# Reshaping a nanobody against a DUF1659 protein

A helical methionine, flanked by other nonpolar side chains and bordered by lysines and glutamates, marks the site on our target, a DUF1659 domain-containing protein from Bacillota.

Target sequence: MAIVSTELEGKVTLVLNNGVDGDGNTLTKSKSFSKLKPEATDEDIYSVISGMASLQEKPVVAVRKTEEYDLVDQA

Starting nanobody: QVQLVESGGGLVQPGGSLRLSCAASRSDLDYSPFGWYRQAPGKERESVASHLDDDLIMYADSVKGRFTISRDNAKNTVYLQMNSLKPEDTAVYYCTTVDLRRGRQSWGQGTQVTVSS

In silico complex, binder last:
Amino acid sequence: MAIVSTELEGKVTLVLNNGVDGDGNTLTKSKSFSKLKPEATDEDIYSVISGMASLQEKPVVAVRKTEEYDLVDQA
Amino acid sequence: QVQLVESGGGLVQPGGSLRLSCAASRSDLDYSPFGWYRQAPGKERESVASHLDDDLIMYADSVKGRFTISRDNAKNTVYLQMNSLKPEDTAVYYCTTVDLRRGRQSWGQGTQVTVSS
């Protein structure tokens, strides 16, 4: 049995602060950029996406990178 | 690397309007973030408007209510409608987009906007 990990298309999600609810919990708003297989470093990805989000009204909570894999038996 | 070409700049009187256009060379960036920045002489470049999605559009406080960013994915073009222009809006305006695959932000060559009596 020869199991190989095959990376699927990944995504980057920008998570923004969207205020506070009546109980004091932080509300968030997210935008995902899917169908990407980033070739760049995590640092470069963070820098460019946070720069585009820099206009003040919704602070950046997170830049989330999602990777998925299939485990495939090549034997 | 995406190529961005700005147009629509010029000389206008205070209170006037201009519409800037930014055409992208590739269609595979249809849903990529776009933005407009400007740089006045002797000042640092500043963000003016960002379009991350139709429901995620942001403006600098100095232009809110006067400027509108929009996009036409069929033409691979982003626009900046500038109304009620003031002399302080005088700058070179640059459009920008993000190539997340390469972790790069791409910039156009800029278009001059001059607001003067």
């Amino acid at each position: 049995m020869a199991i190989v990990s095959t990376e699927l298309e990944g995504k980057v999600t920008l998570v923004l602060n969207n205020g506070v609810d009546g109980d004091g919990n932080t509300l968030t708003k997210s935008k995902s950029f899917s169908k990407l297989k980033p070739e760049a470093t995590d640092e470069d990805i963070y820098s460019v996406i946070s720069g585009m989000a820099s206009l003040q009204e919704k602070p950046v909570v997170a830049v989330r990178k999602t990777e998925e894999y299939d485990l495939v038996d090549q034997a | 690397q995406v190529q961005l070409v700005e147009s629509g700049g010029g000389l206008v009187q205070p209170g006037g309007s201009l519409r800037l256009s930014c055409a992208a060379s590739r269609s595979d960036l249809d849903y990529s973030p776009f933005g407009w920045y400007r740089q006045a002489p002797g000042k640092e470049r500043e963000s003016v408007a960002s379009h991350l999605d139709d429901d995620l559009i942001m403006y600098a406080d100095s232009v809110k209510g006067r400027f509108t960013i929009s996009r036409d994915n069929a033409k691979n073009t982003v626009y900046l409608q500038m109304n009620s222009l003031k002399p302080e809006d005088t700058a070179v305006y640059y459009c920008t987009t993000v190539d997340l695959r390469r972790g790069r932000q791409s910039w156009g060559q800029g278009t001059q906007v001059t607001v003067s009596s």

Every structure and outcome here comes from computation, not experiment. Numbering is sequential along each chain, without an antibody scheme. Each mutant is compared with the parent sequence, the best design so far, and only improvements carry forward.

## Arg101 to Tyr, Gly103 to Val

In the binder's CDR3 loop, Arg101 makes backbone hydrogen bonds with target Glu39 and Ala40, while Gly103 grazes target Ala40, Asp44 and Val48. Following these mutations, the complex shows essentially unchanged predicted binding. No reliable pose emerges to explain why.

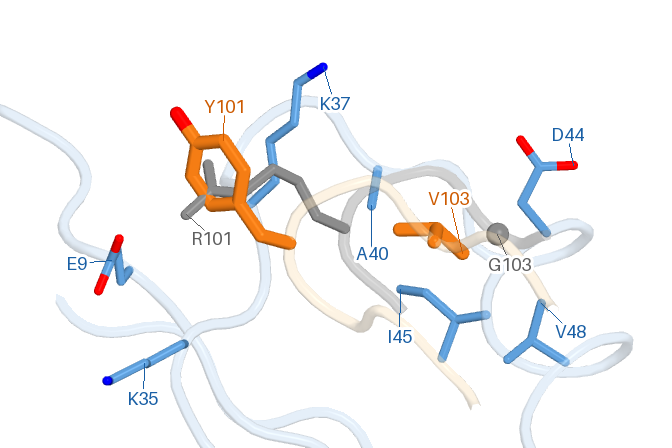
Arg101 to Tyr and Gly103 to Val near target Ala40 and Val48, with old side chains gray, new ones orange and target residues blue. Here and below, any dashes link polar atoms that lie close in one sampled model; some don't hold up in repeat predictions, and the text doesn't count them.

## Ser32 to Ile, Leu52 to Phe, Met58 to Tyr, Arg104 to Ser

Binder Leu52 rests on target Met52 and Ala53; the other three make little or no contact. It would seem that these mutations leave predicted affinity about where it was. Phe52 adds target Leu14 and Phe33, and Tyr58 reaches target Gln56 and Glu57, but binder Ser50 loses its hydrogen bond, perhaps cancelling the gains.

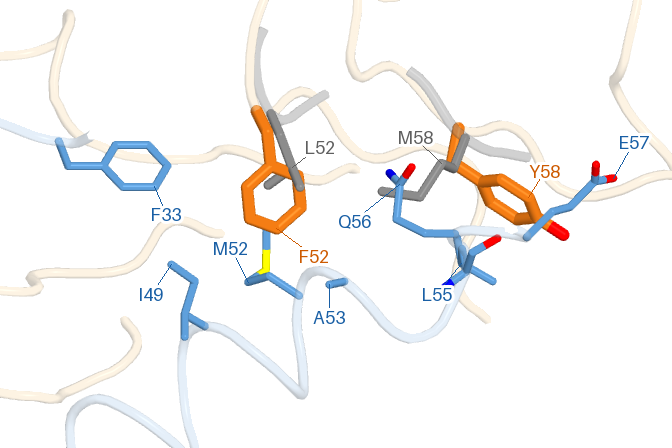
Leu52 to Phe and Met58 to Tyr near target Phe33, Met52 and Glu57.

## Met58 to Leu

Met58, in CDR2, only brushes target Met52, Ala53 and Leu55. Consider leucine here, which tends to improve modelled binding and is kept. It settles against target Ala53 and Leu55, suggesting that a compact, branched side chain fits this nonpolar patch.

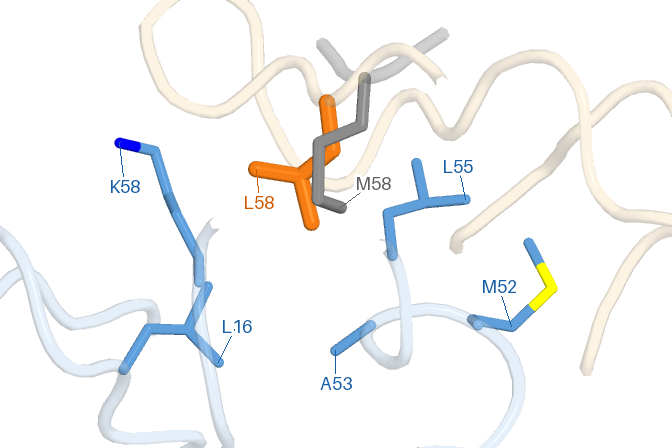
Met58 to Leu beside target Ala53 and Leu55.

## Pro33 to Trp, Gly35 to Met

In CDR1, Pro33 lies against target Phe33 and Met52, and Gly35 skims that methionine. In predicted binding, this pair is a large step backward from the parent sequence. The mutant cannot be placed confidently, possibly because the added bulk crowds the interface.

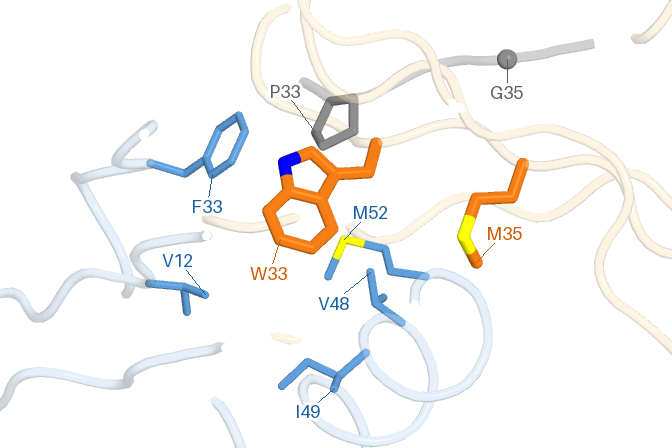
Pro33 to Trp and Gly35 to Met beside target Phe33 and Met52.

## Leu52 to Phe, Leu100 to Ile

Binder Leu52 now contacts target Ala53, and Leu100 meets target Phe33 and Leu36. Binding-wise, the mutant is predicted to improve, and both mutations carry forward. Phe52 spans target Leu14, Phe33, Met52 and Ala53, while Ile100 touches target Phe33 and Ile49. Fuller burial of nonpolar surface probably helps, though neither mutation is tested alone.

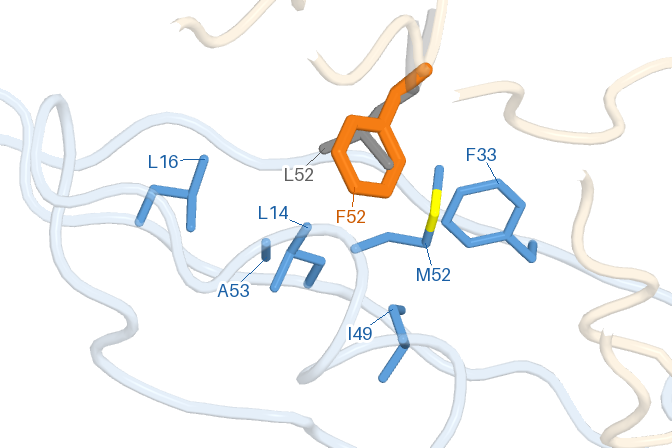
Leu52 to Phe among target Leu14, Phe33, Met52 and Ala53.

## Pro33 to Met, Val98 to Leu

Pro33 touches target Phe33, and Val98 in CDR3 leans on target Val48 and Met52. The computed binding call is a loss. Both replacements keep the same partners, so the contacts do not explain it.

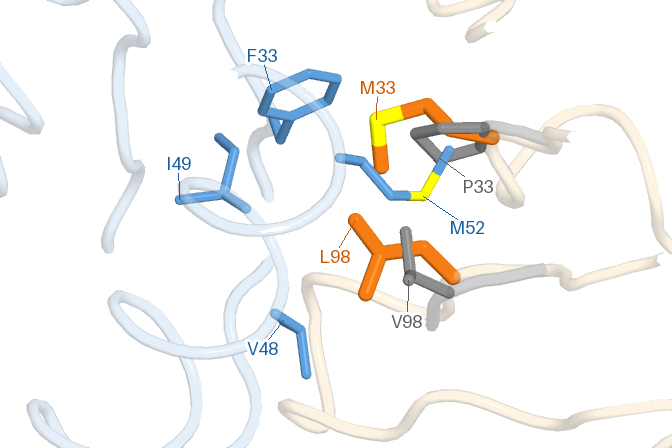
Pro33 to Met and Val98 to Leu near target Phe33, Val48 and Met52.

## Phe34 to Tyr, Leu58 to Phe

Binder Phe34 grazes target Met52, while Leu58 nestles among target Leu16, Ala53, Leu55 and Lys58. Following these mutations, the complex shows impaired predicted binding. Phe58 keeps target Leu16 but trades the others for Gln56, and binder Tyr59 and Lys64 lose contacts with target Glu57. The ring may fit this patch less well.

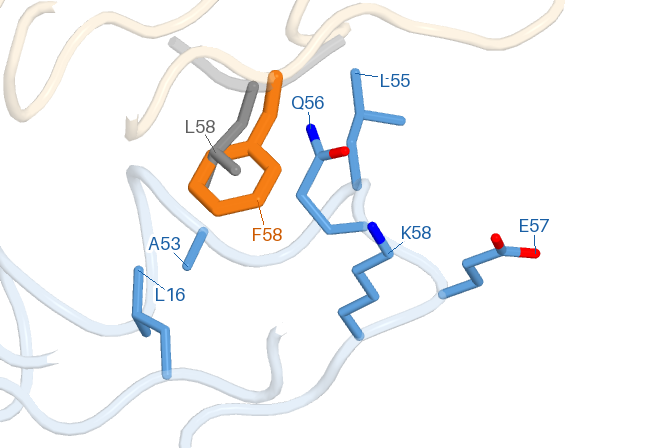
Leu58 to Phe near target Leu16, Leu55 and Gln56.

## Phe52 to Trp, Gly103 to Lys

Binder Phe52 covers the cluster around target Phe33, and Gly103 skims the target helix. These mutations would seem to leave predicted affinity far lower. Without a dependable pose, crowding by either larger side chain is only a guess.

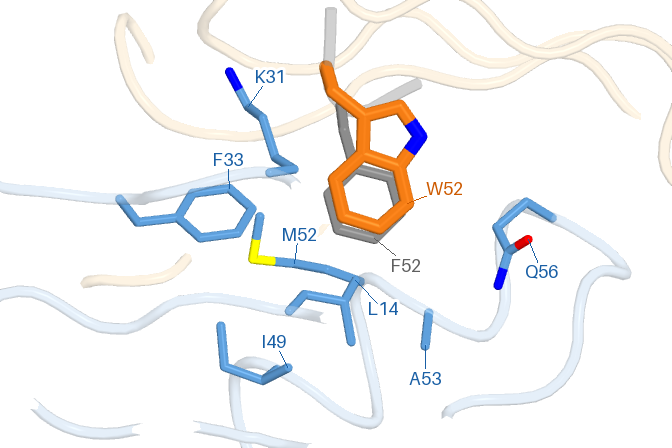
Phe52 to Trp among target Leu14, Phe33 and Met52.

## Val98 to Ala, Arg104 to Leu

Val98 contacts target Val48 and Met52, and Arg104 lightly touches that valine. Consider this pair, which tends to improve computed binding and joins the parent sequence. Ala98 retains target Met52, and Leu104 stays peripheral. Binder Thr96 and Ile100 gain contacts on the target helix, so the smaller alanine may let its neighbors approach.

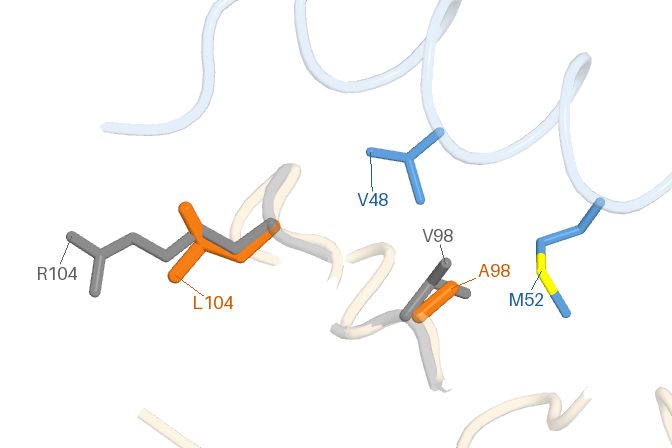
Val98 to Ala and Arg104 to Leu beside target Val48 and Met52.

## Arg101 to Tyr, Gln105 to Ile

Arg101 now hydrogen-bonds to the backbone of target Lys35 and Lys37, and Gln105 rests on target Val48. For predicted binding, this is a long step backward, with no trustworthy pose. Tyr101 appeared earlier in a neutral mutant, so the cause may be Ile105 or the changed surroundings.

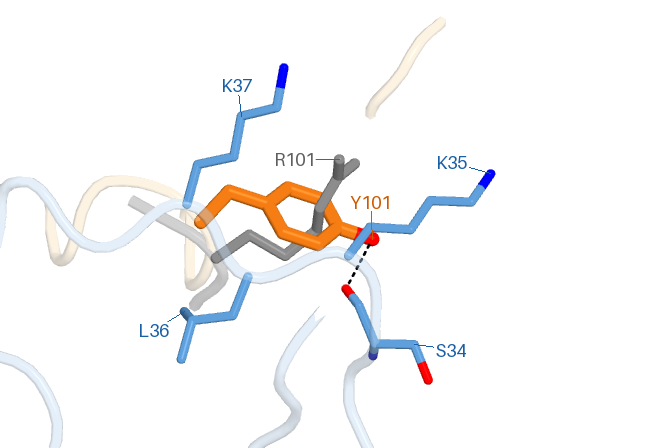
Arg101 to Tyr beside target Lys35 and Lys37.

## Asp53 to Glu, Ile57 to Gly, Tyr59 to Trp, Arg102 to Ile

Asp53 forms a salt bridge with target Lys31, and Arg102 lies against target Lys37. Ile57 grazes target Glu57, to which the backbone of binder Tyr59 hydrogen-bonds. Binding-wise, the mutant is predicted to be severely impaired. With four mutations and no reliable pose, the cause remains open.

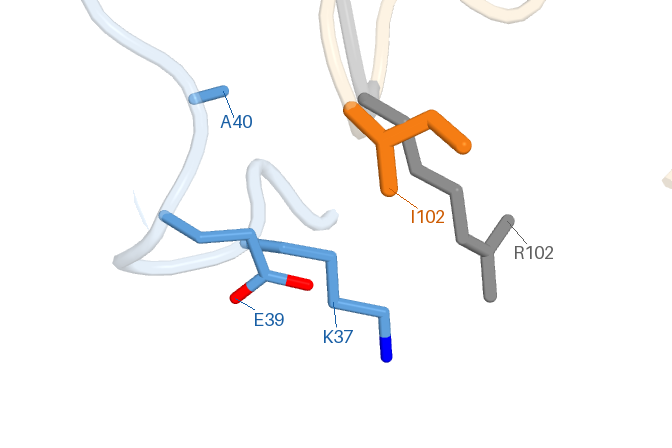
Arg102 to Ile near target Lys37 and Glu39.

## Gly35 to Ile, Tyr59 to Lys

Gly35 sits just within reach of target Met52, and Tyr59 bonds to target Glu57. The modelled binding call is a large loss. Ile35 gains contact with target Met52 and Leu55, but hydrogen bonds from binder positions 37, 50 and 59 disappear. A side chain at 35 may wedge the surfaces apart.

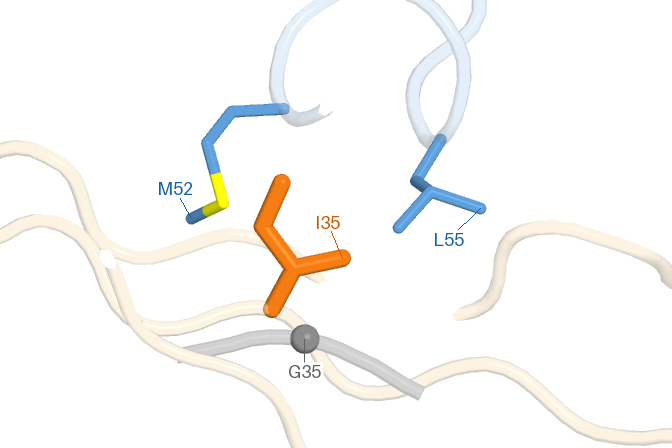
Gly35 to Ile beside target Met52 and Leu55.

## Pro33 to Asp, Phe34 to Tyr

Pro33 rests on target Phe33, and binder Phe34 brushes target Met52. Following these mutations, predicted binding is about unchanged. Both new residues make only glancing contact, but binder Tyr37 and Ser47 gain hydrogen bonds to the backbone of target Met52, perhaps offsetting lost packing.

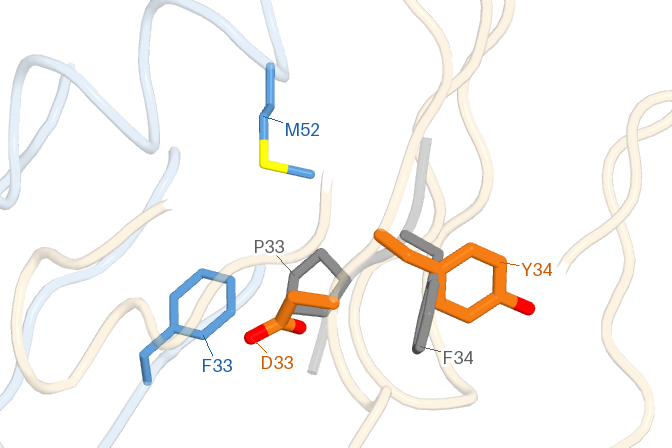
Pro33 to Asp and Phe34 to Tyr near target Phe33 and Met52.

## Gly35 to Arg, Arg102 to Ser

Gly35 skims target Met52, while Arg102 sits against the like-charged target Lys37. It would seem that this pair leaves expected affinity lower. Arg35 bonds to the backbone of target Gly51, Met52 and Ser54, but binder Tyr37 loses its bond to target Gly51, and Ser102 makes little contact. The new bonds may not repay the cost of burying a charge.

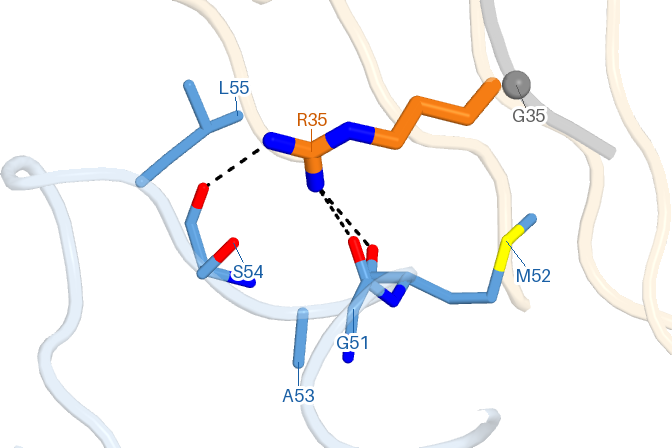
Gly35 to Arg near target Gly51, Met52 and Ser54.

## Leu56 to Ile, Leu100's successor Ile100 to Phe

Binder Leu56 touches target Leu16 and Lys29; Ile100 meets target Phe33, Val48 and Ile49. Consider these mutations, which tend to worsen predicted binding sharply. Ile56 adds target Ser30 and Phe100 adds target Met52, but binder Thr96 and Ala98 lose that methionine. The ring may displace its neighbors.

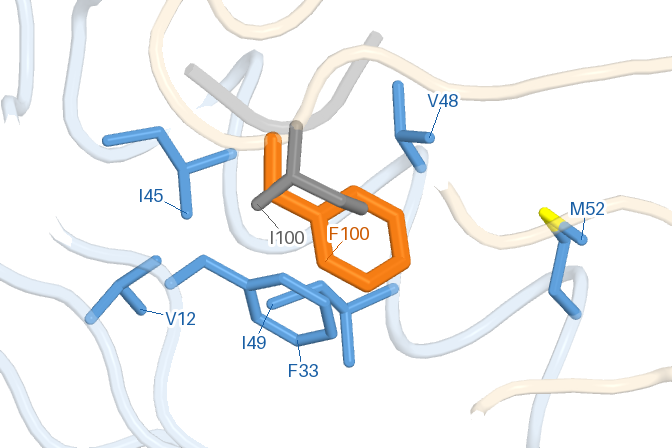
Ile100 to Phe among target Phe33, Val48, Ile49 and Met52.

## Ser32 to Tyr, Pro33 to Glu, Phe34 to Tyr, Asp53 to Gly

Binder Ser32 has no steady partner, Pro33 touches target Phe33, Phe34 grazes target Met52, and Asp53 pairs with target Lys31. In predicted binding, this set improves on the parent sequence and is kept. Glu33 contacts target Phe33 and Met52, the new tyrosines touch little or nothing, and Gly53 gives up the salt bridge. Binder Tyr37 and Ser47 gain bonds to the target backbone, but they also did so in the neutral Asp33 mutant. Glutamate's longer reach may matter, though no mutation is isolated.

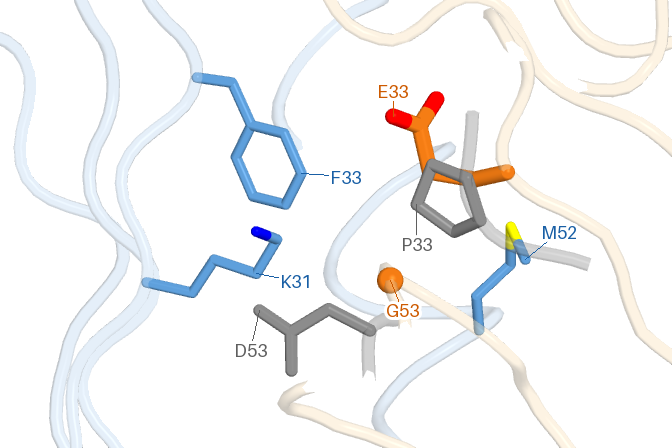
Pro33 to Glu and Asp53 to Gly near target Lys31, Phe33 and Met52.

## Gly35 to Glu, Ile57 to Gly

Gly35 lightly touches target Met52, and binder Ile57 has no steady contact. The computed binding call is a heavy loss. Glu35 presses on target Met52, while binder Tyr37 loses both hydrogen bonds to the target backbone, again suggesting too little room at position 35.

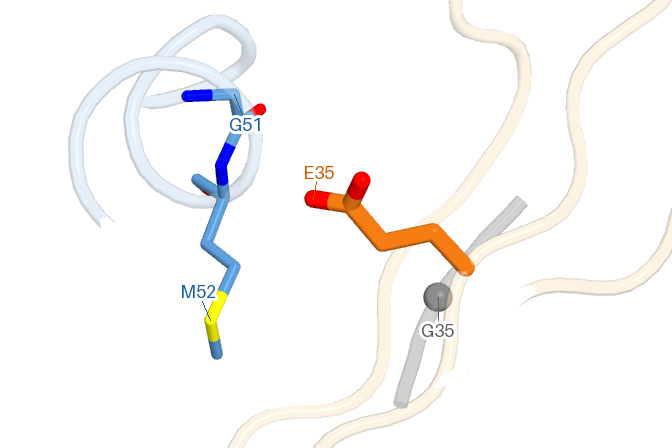
Gly35 to Glu beside target Gly51 and Met52.

## What this target wants from a binder

The best design carries Tyr32, Glu33, Tyr34, Phe52, Gly53, Leu58, Ala98, Ile100 and Leu104. Its predicted binding is far better than the starting nanobody's, and its modelled interface is moderately confident.

Final sequence: QVQLVESGGGLVQPGGSLRLSCAASRSDLDYYEYGWYRQAPGKERESVASHFGDDLILYADSVKGRFTISRDNAKNTVYLQMNSLKPEDTAVYYCTTADIRRGLQSWGQGTQVTVSS

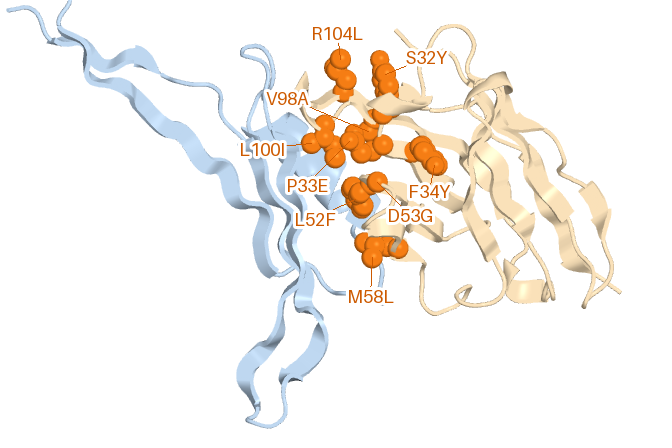
The final complex, with the target pale blue, the binder pale orange and side chains that differ from the start as orange spheres.

The predictions favor closely fitted nonpolar side chains around target Met52 and Phe33: phenylalanine at binder position 52, leucine at 58, isoleucine at 100 and a small alanine at 98, with Glu33 lying alongside. Only Leu58 is supported by a single mutation.

They also favor polar anchors around this core. Binder Tyr37, Ser47 and Ser50 hydrogen-bond to the target helix backbone, while binder Asp55, Lys64 and Arg102 form salt bridges with target Lys31, Glu57 and Glu39, respectively.

They favor keeping binder Gly35, since every mutant replacing it fares worse, although each carries a second mutation. With the same caution, they disfavor extra bulk at binder positions 52, 58, 98 and 100, even where a larger side chain adds contacts of its own.